Swapping side chains on a minibinder for a phage DUF7273 protein

A cysteine, the only one in its chain, lay on a helix at the binding site, near isoleucines and charged side chains. It belonged to the target, a DUF7273 domain-containing protein from Caudoviricetes, and facing it was a helical minibinder of 94 residues. All structures here came from modelling, so every effect on binding is a prediction and none is a measurement.

Target sequence: MSFHGTEHDARHDISNELWTVSELLDAEGNASAARDARDAAVNVAHGVISVNRGIKAICKYENLLEGN

Starting binder: MARRRSRRFDEILSRLIAEAPSSESDDDRRRLKRILKEILDLLDEAEENPAASEELAVQAWSLRKSLSPRERRLFPKAFPLAEQERRRERRRRA

The predicted pose of the binder on its target:
């Protein structure tokens, strides 16, 4: 699915942030969460999940970085 | 969007912001609190209004980008508190 305009930009930003979080999770040794974050990054970029759910995913995986 | 949150949520959010190293003045803390509440309100409305859901979520994302990198780190901490408050409110009404 292809998106245009500000939604496309938001999905791209969210996907990039999820990918960055996944690399940090890998660096901490949490390979399972890192894989899940990359899956979310792909899914938000391709429209499989909503922008809202992509934002929630950022919150979820960022909280895992600090042992939260 | 003002006054959608309980006093309890407002106090918890204020404490979260006050304990963070990202704010330097009372004006900065008030601005940050206002922006975080607006982001959370937009996301709540996105959940409740399917017709506008993606537009509201995009607006919330744009507003989050107005925060500094330090301030953005508070968003993941504030979001679960808002979800807990929403679940508490829903249980009371059910």
């Amino acid at each position: 699915m292809s998106f245009h305009g500000t939604e496309h930009d938001a999905r791209h930003d969210i996907s990039n942030e999820l990918w960055t979080v996944s690399e940090l999770l890998d660096a901490e040794g949490n390979a399972s969460a890192a894989r899940d974050a990359r899956d979310a990054a792909v899914n938000v970029a391709h429209g499989v999940i909503s922008v809202n759910r992509g934002i929630k995913a950022i919150c979820k995986y960022e909280n895992l970085l600090e042992g939260n | 969007m003002a006054r959608r949150r309980s006093r309890r949520f407002d106090e918890i959010l204020s404490r979260l912001i006050a304990e963070a190293p990202s704010s330097e003045s009372d004006d900065d803390r008030r601005r940050l609190k206002r922006i975080l509440k607006e982001i959370l309100d937009l996301l709540d409305e996105a959940e409740e209004n399917p017709a506008a859901s993606e537009e509201l979520a995009v607006q919330a994302w744009s507003l989050r980008k107005s925060l500094s990198p330090r301030e953005r780190r508070l968003f993941p901490k504030a979001f679960p508190l808002a979800e807990q408050e929403r679940r508490r409110e829903r249980r009371r009404r059910a």

In the starting model, the binder's second helix placed Leu43 against target Ile55 and Glu47 beside target Asn52 and Lys56. Its third helix laid Trp61 across target Ala10, Ile14, Ile55 and Ile58, with Glu54, Arg64 and Lys65 forming salt bridges nearby. Its fourth helix gathered Phe75, Pro76 and Phe79 around target Cys59. Every swap below was made in the binder, and each mutant was built from and compared with the incumbent, the best design up to that point.

1. L43K was predicted to be strongly deleterious. Leu43 had rested against target Ile55, whereas the lysine lay against target Asn52, and binder Phe79 lost touch with target Lys56. A charged side chain may have settled poorly beside the isoleucine in this particular design, though the contacts alone did not account for so large a drop.

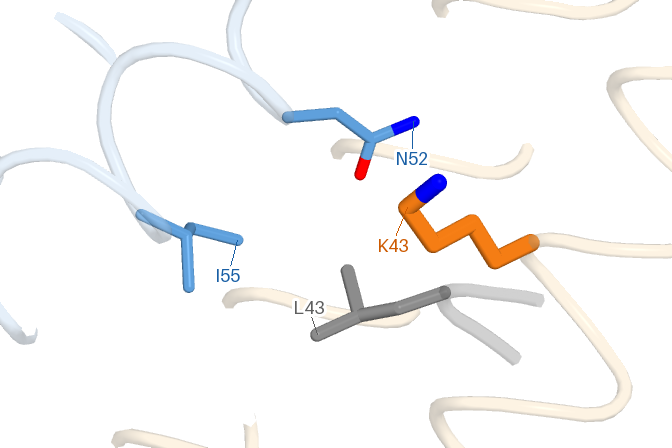
L43K near target Asn52 and Ile55, with the old side chain gray, the new one orange and the target's residues blue. The close-ups each come from a single predicted structure, whose polar contacts are dashed; a bond that most other predictions lack is treated as absent in the text.

2. With P76A, the modelled interface improved. Pro76, in the fourth helix, had touched target Cys59 and Glu62. Alanine gave up Glu62 but kept Cys59 and the backbone hydrogen bond to target Asn63. Since no contact was added, the gain may have come from replacing a rigid ring with a small, helix-friendly residue. This mutant became the incumbent.

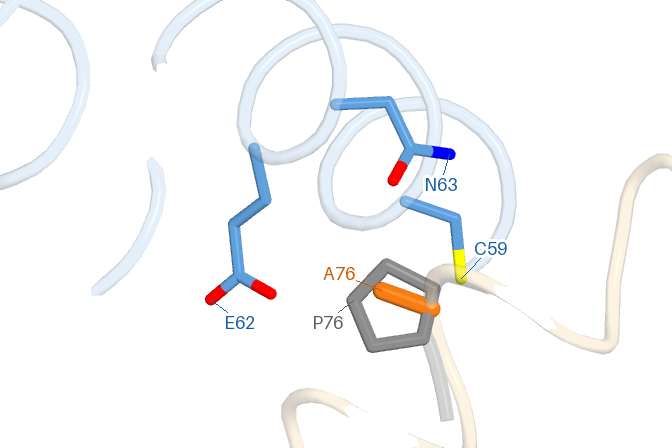
P76A with target Cys59, Glu62 and Asn63.

3. E54D was predicted to be neutral. The shorter acid preserved the salt bridge to target Arg11 and the hydrogen bond to the backbone of target Val51, while trading contact with target Ser50 for contact with Glu7. Binder Ala46 also met target Asn52. The carboxylate apparently mattered more than the length of its stalk. The incumbent stayed.

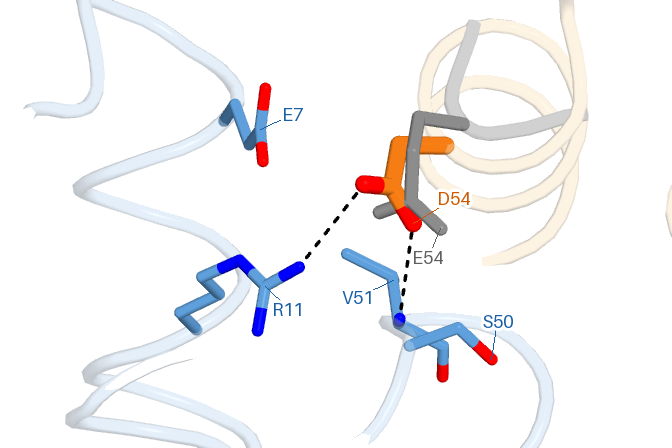
E54D with target Glu7, Arg11, Ser50 and Val51.

4. The pair V58E/A76F was predicted to weaken binding greatly. Val58, in the third helix, had nestled among target Thr6, Glu7 and Val51, but the glutamate touched only target Ala10. Phe76 reached target Ile58, Cys59 and Glu62 while losing the backbone bond to Asn63, and binder Glu54 lost its bond to target Val51. Either an acid near an acidic stretch of the target or a bulky ring in a small space could have been responsible.

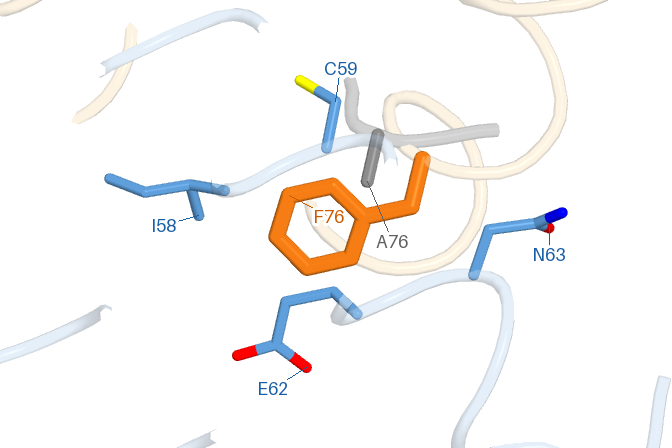
A76F with target Ile58, Cys59, Glu62 and Asn63.

5. V58T left predicted binding essentially unchanged. Threonine kept the contact with target Thr6 and let go of Glu7 and Val51, while binder Trp61 gained a hydrogen bond to target Asp13. Threonine has nearly the size and branched shape of valine, which probably explained the tolerance. Valine was retained.

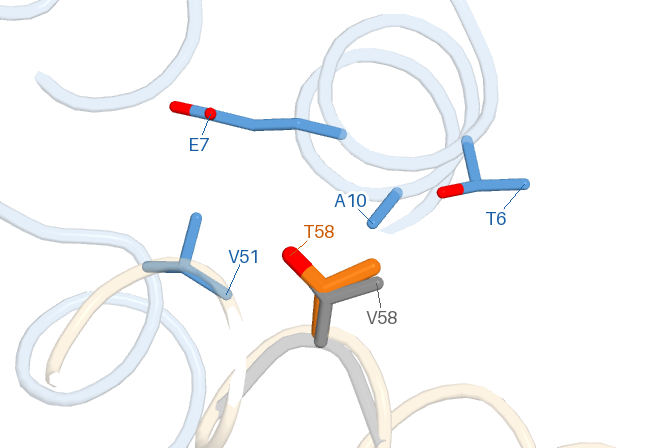
V58T with target Thr6, Glu7, Ala10 and Val51.

6. R64K made the design less likely to bind, by the model. Arg64 had formed a salt bridge with target Glu17, whereas lysine turned to target Glu62 and Cys59. Some peripheral contacts appeared, but binder Val58, Phe75 and Ala76 parted from target Val51, Ile55 and Cys59, respectively. Positive charge alone was evidently insufficient, and arginine's longer reach and broad guanidinium group may have helped to seat the binder.

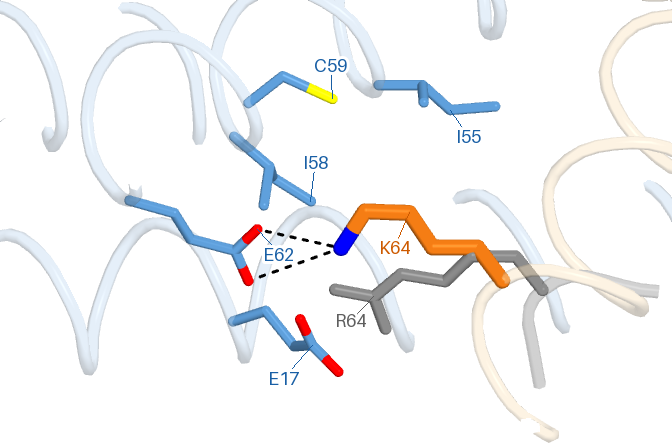
R64K with target Glu17, Ile55, Ile58, Cys59 and Glu62.

7. Under V58H, the modelled interface deteriorated. The histidine left valine's place among target Thr6, Glu7 and Val51 and merely grazed His8, Asp9 and Ala10. Binder Leu43 slid from target Ile55 to Asn52, and binder Glu54 lost target Ser50. Set beside the threonine result, this suggested that the ring was too large for the space.

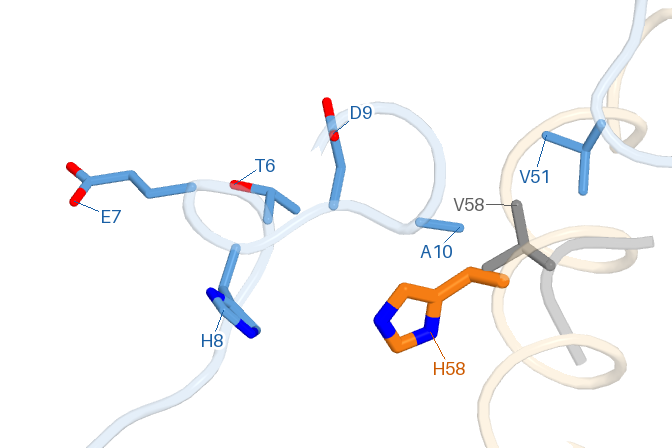
V58H with target residues Thr6 through Ala10, and Val51.

8. E47S/F79L was predicted to be beneficial. At position 47, a salt bridge to target Lys56 gave way to a serine hydrogen bond with target Asn52. Leu79 covered the same target residues as phenylalanine had, Lys56 and Cys59. The smaller side chains may have let the second and fourth helices settle more comfortably, but neither swap was tested alone, so neither could take the credit. Both joined P76A in the new incumbent.

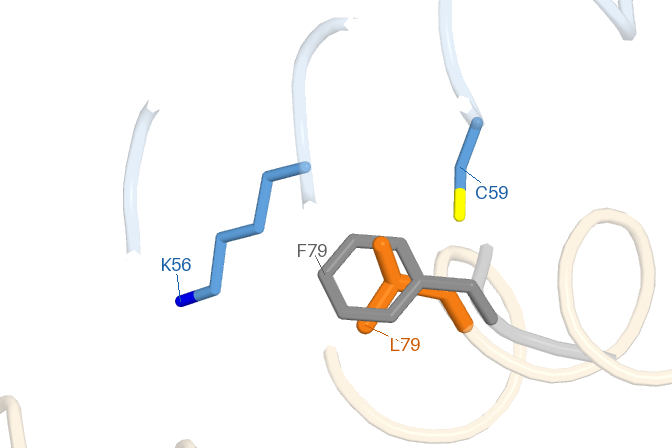
F79L with target Lys56 and Cys59.

9. L43K/R73K proved neutral in the prediction. In the new incumbent, Leu43 touched target Asn52 and Ile55 and made a backbone hydrogen bond to Asn52. Lysine kept all of this and added further hydrogen bonding to Asn52. Position 73, previously without a stable partner, only brushed target Glu62. The contrast with the first mutant suggested that the cost of Lys43 depended on its surroundings, although the accompanying swap prevented a clean comparison. Neither swap was kept.

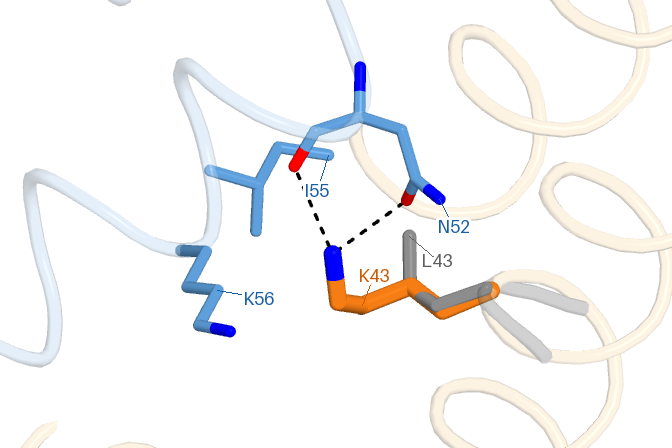
L43K with target Asn52, Ile55 and Lys56.

10. E54D, applied to this newer incumbent, had no clear effect on predicted binding. Aspartate again held target Arg11 and the Val51 backbone and again lost Ser50. Like glutamate, it remained close to the negative charge of target Glu7. Binder Ser47 picked up a hydrogen bond to target Lys56, which brought no evident advantage.

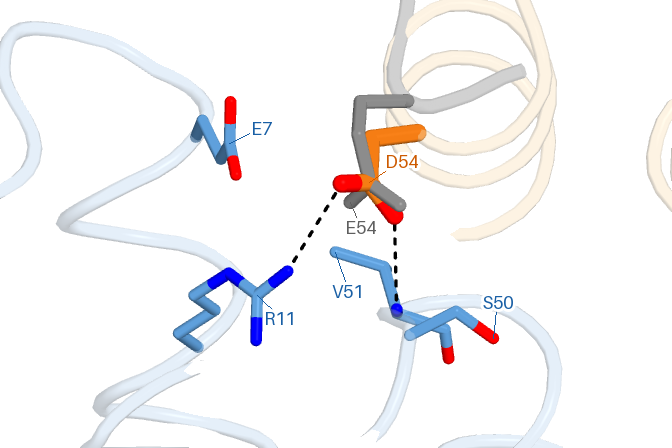
E54D beside target Glu7, Arg11, Ser50 and Val51.

11. With L43A/A46S, the modelled interface deteriorated sharply. Leu43 had lain against target Asn52 and Ile55, and Ala46 against Asn52, but neither replacement made a lasting contact. Binder Ser47 also lost its hydrogen bond to Asn52, so the second helix had effectively let go. Lost bulk at 43, added polarity at 46, or both may have released it.

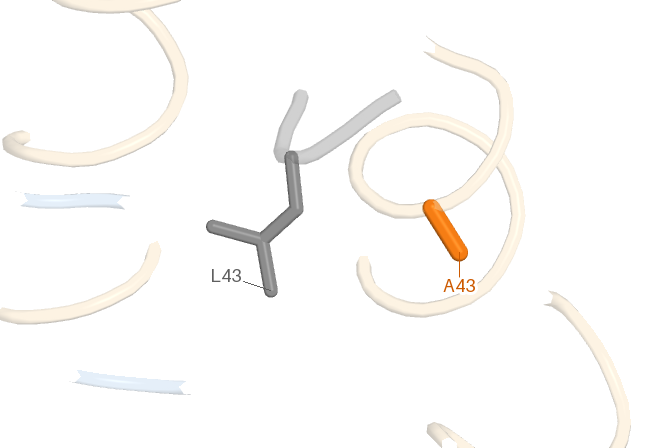
L43A, with the earlier binder superimposed on the mutant's pose.

12. S22P/E54D was about as likely to bind as the incumbent, by the model. Position 22 sat in a loop and made no persistent contact with the target as either serine or proline. Asp54 behaved as before, holding target Arg11 and Val51. Stiffening a loop away from the interface seemed to offer nothing, and the incumbent stood.

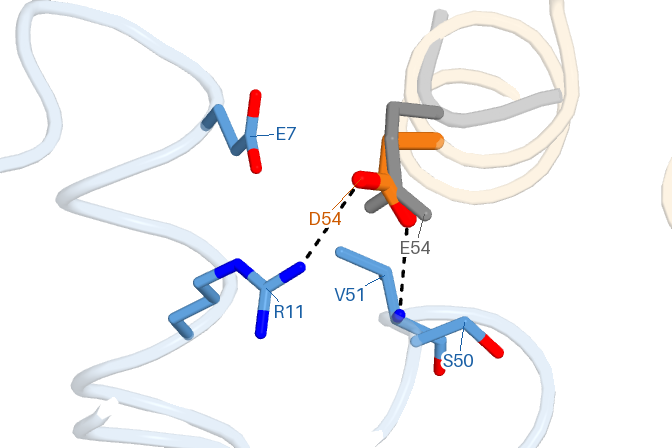
E54D among target Glu7, Arg11, Ser50 and Val51.

13. R73Q was predicted to be neutral. Neither arginine nor glutamine at this fourth-helix position engaged the target consistently. Although target Glu62 was in the neighbourhood, removing the positive charge had no apparent cost, presumably because there had been no stable salt bridge to lose. Arg73 remained.

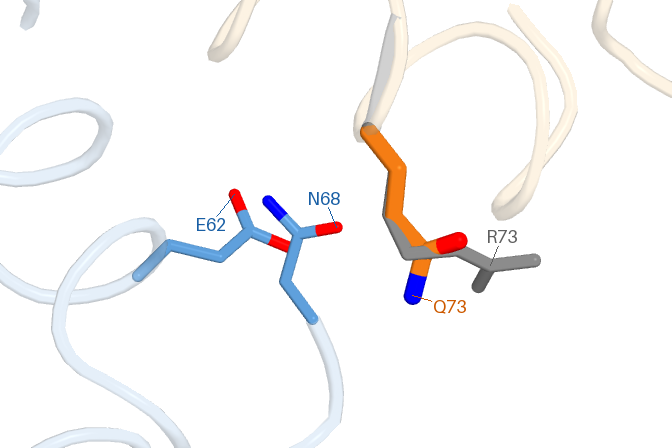
R73Q with target Glu62 and Asn68.

14. E54M/R64T made binding far less likely, by the model. Methionine still touched target Glu7 and Val51, but it could form neither the salt bridge to Arg11 nor the hydrogen bond to the Val51 backbone. Thr64 made no lasting contact, whereas arginine had bridged target Glu17 and Glu62 in this incumbent. A new salt bridge from binder Arg72 to target Glu62 did not compensate. Removing charged anchors from both ends of the third helix's contact surface was the likely cause, though their shares could not be separated.

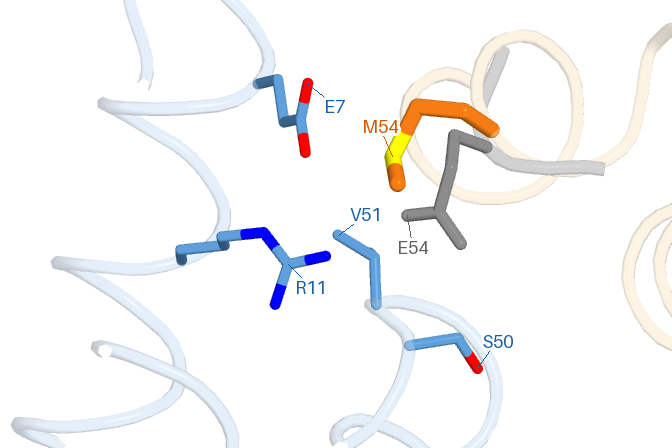
E54M with target Glu7, Arg11, Ser50 and Val51.

15. L43I neither strengthened nor weakened predicted binding appreciably. Isoleucine kept the backbone hydrogen bond to target Asn52 but lost leucine's close fit against Asn52 and Ile55, while binder Ser47 gained a hydrogen bond to target Lys56. Touching Ile55 from this position was therefore apparently dispensable, at least while the second helix stayed attached. Leucine was kept.

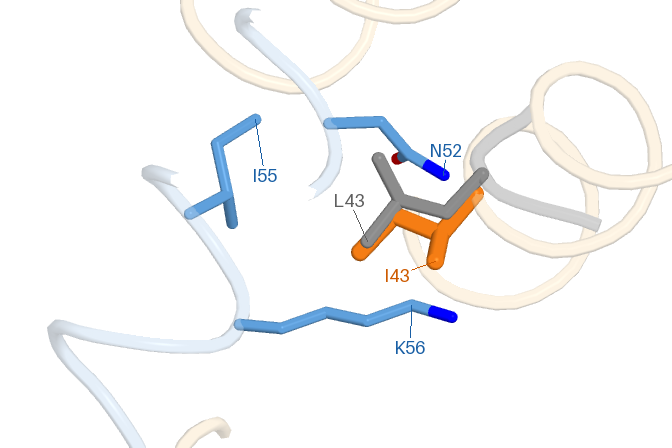
L43I with target Asn52, Ile55 and Lys56.

16. A57R was predicted to be severely deleterious. Arginine touched the same target residues as alanine, Val51 and Asn52, but its neighbours suffered. Binder Ser47 lost its hydrogen bond to target Asn52, Glu54 lost target Ser50, and Val58 lost target Val51. The long, charged side chain probably acted as a wedge where a methyl group had allowed close approach.

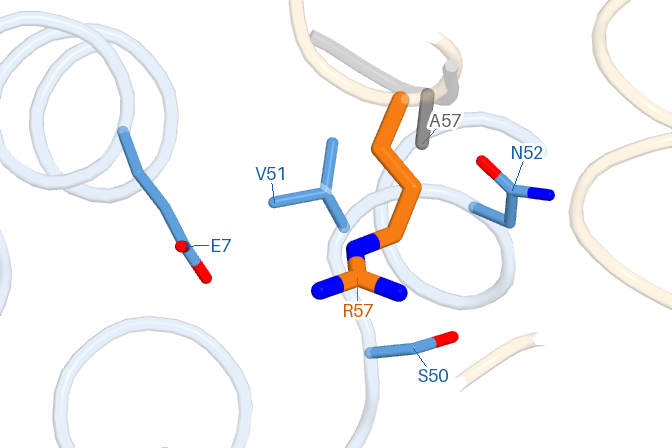
A57R with target Glu7, Ser50, Val51 and Asn52.

17. E54D/K77R left the modelled interface about as good as before. Asp54 maintained its links to target Arg11 and Val51, and Arg77, like the lysine it replaced, only skimmed target Asn63. Binder Ser47 gained a bond to target Lys56, while Leu43 lost its backbone bond to target Asn52 and Val58 lost target Thr6. These conservative swaps seemed only to shuffle minor contacts, and neither was adopted.

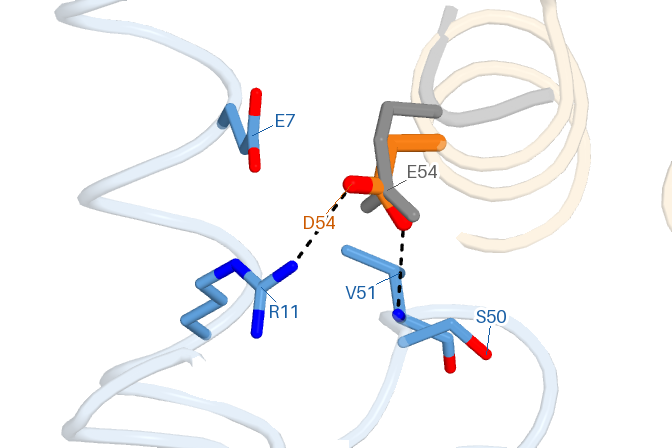
E54D alongside target Glu7, Arg11, Ser50 and Val51.

The best design overall was the eighth mutant, carrying E47S/P76A/F79L relative to the start. It was predicted to bind far better than the starting design, and its interface was modelled with confidence.

Final binder: MARRRSRRFDEILSRLIAEAPSSESDDDRRRLKRILKEILDLLDEASENPAASEELAVQAWSLRKSLSPRERRLFAKALPLAEQERRRERRRRA

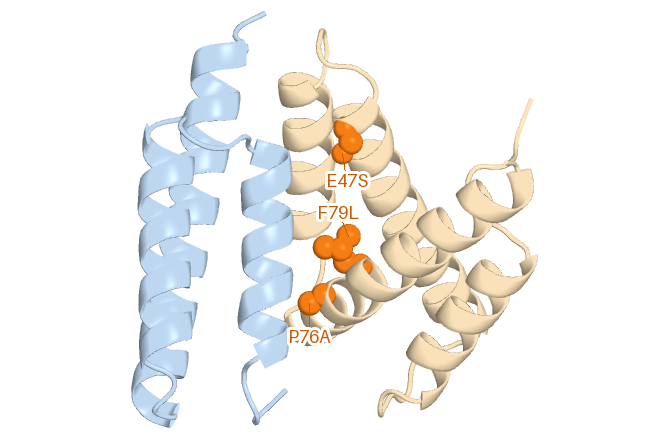
The whole final complex, with the target pale blue, the binder pale orange and the side chains that differ from the start as orange spheres.

For this target, the predictions favored a close-fitting, largely nonpolar centre bordered by complementary charges. Binder Trp61 covered target Ala10, Ile14, Ile55 and Ile58, and Phe75 lay against Ile55 and Cys59, although neither was varied. Around them, compact residues fared best: alanine at 57 against target Val51 and Asn52, valine or threonine at 58, and alanine at 76 beside target Cys59. Ser47 and Leu79 were favored as a pair. The second helix did well when it stayed on target Asn52, with Ala46 and a sizeable side chain at 43, where leucine or isoleucine was safer than lysine.

At the borders, the models favored either acid at 54 for target Arg11 and the Val51 backbone, and arginine at 64 for target Glu17 and Glu62. The untested Lys65 and Glu83 paired with target Asp13 and Lys56. The swaps tried at 22, 73 and 77 made little difference. The changes to avoid, by these predictions, were bulky residues at 57 or 58, lysine at 64, and the combinations V58E/A76F, L43A/A46S and E54M/R64T.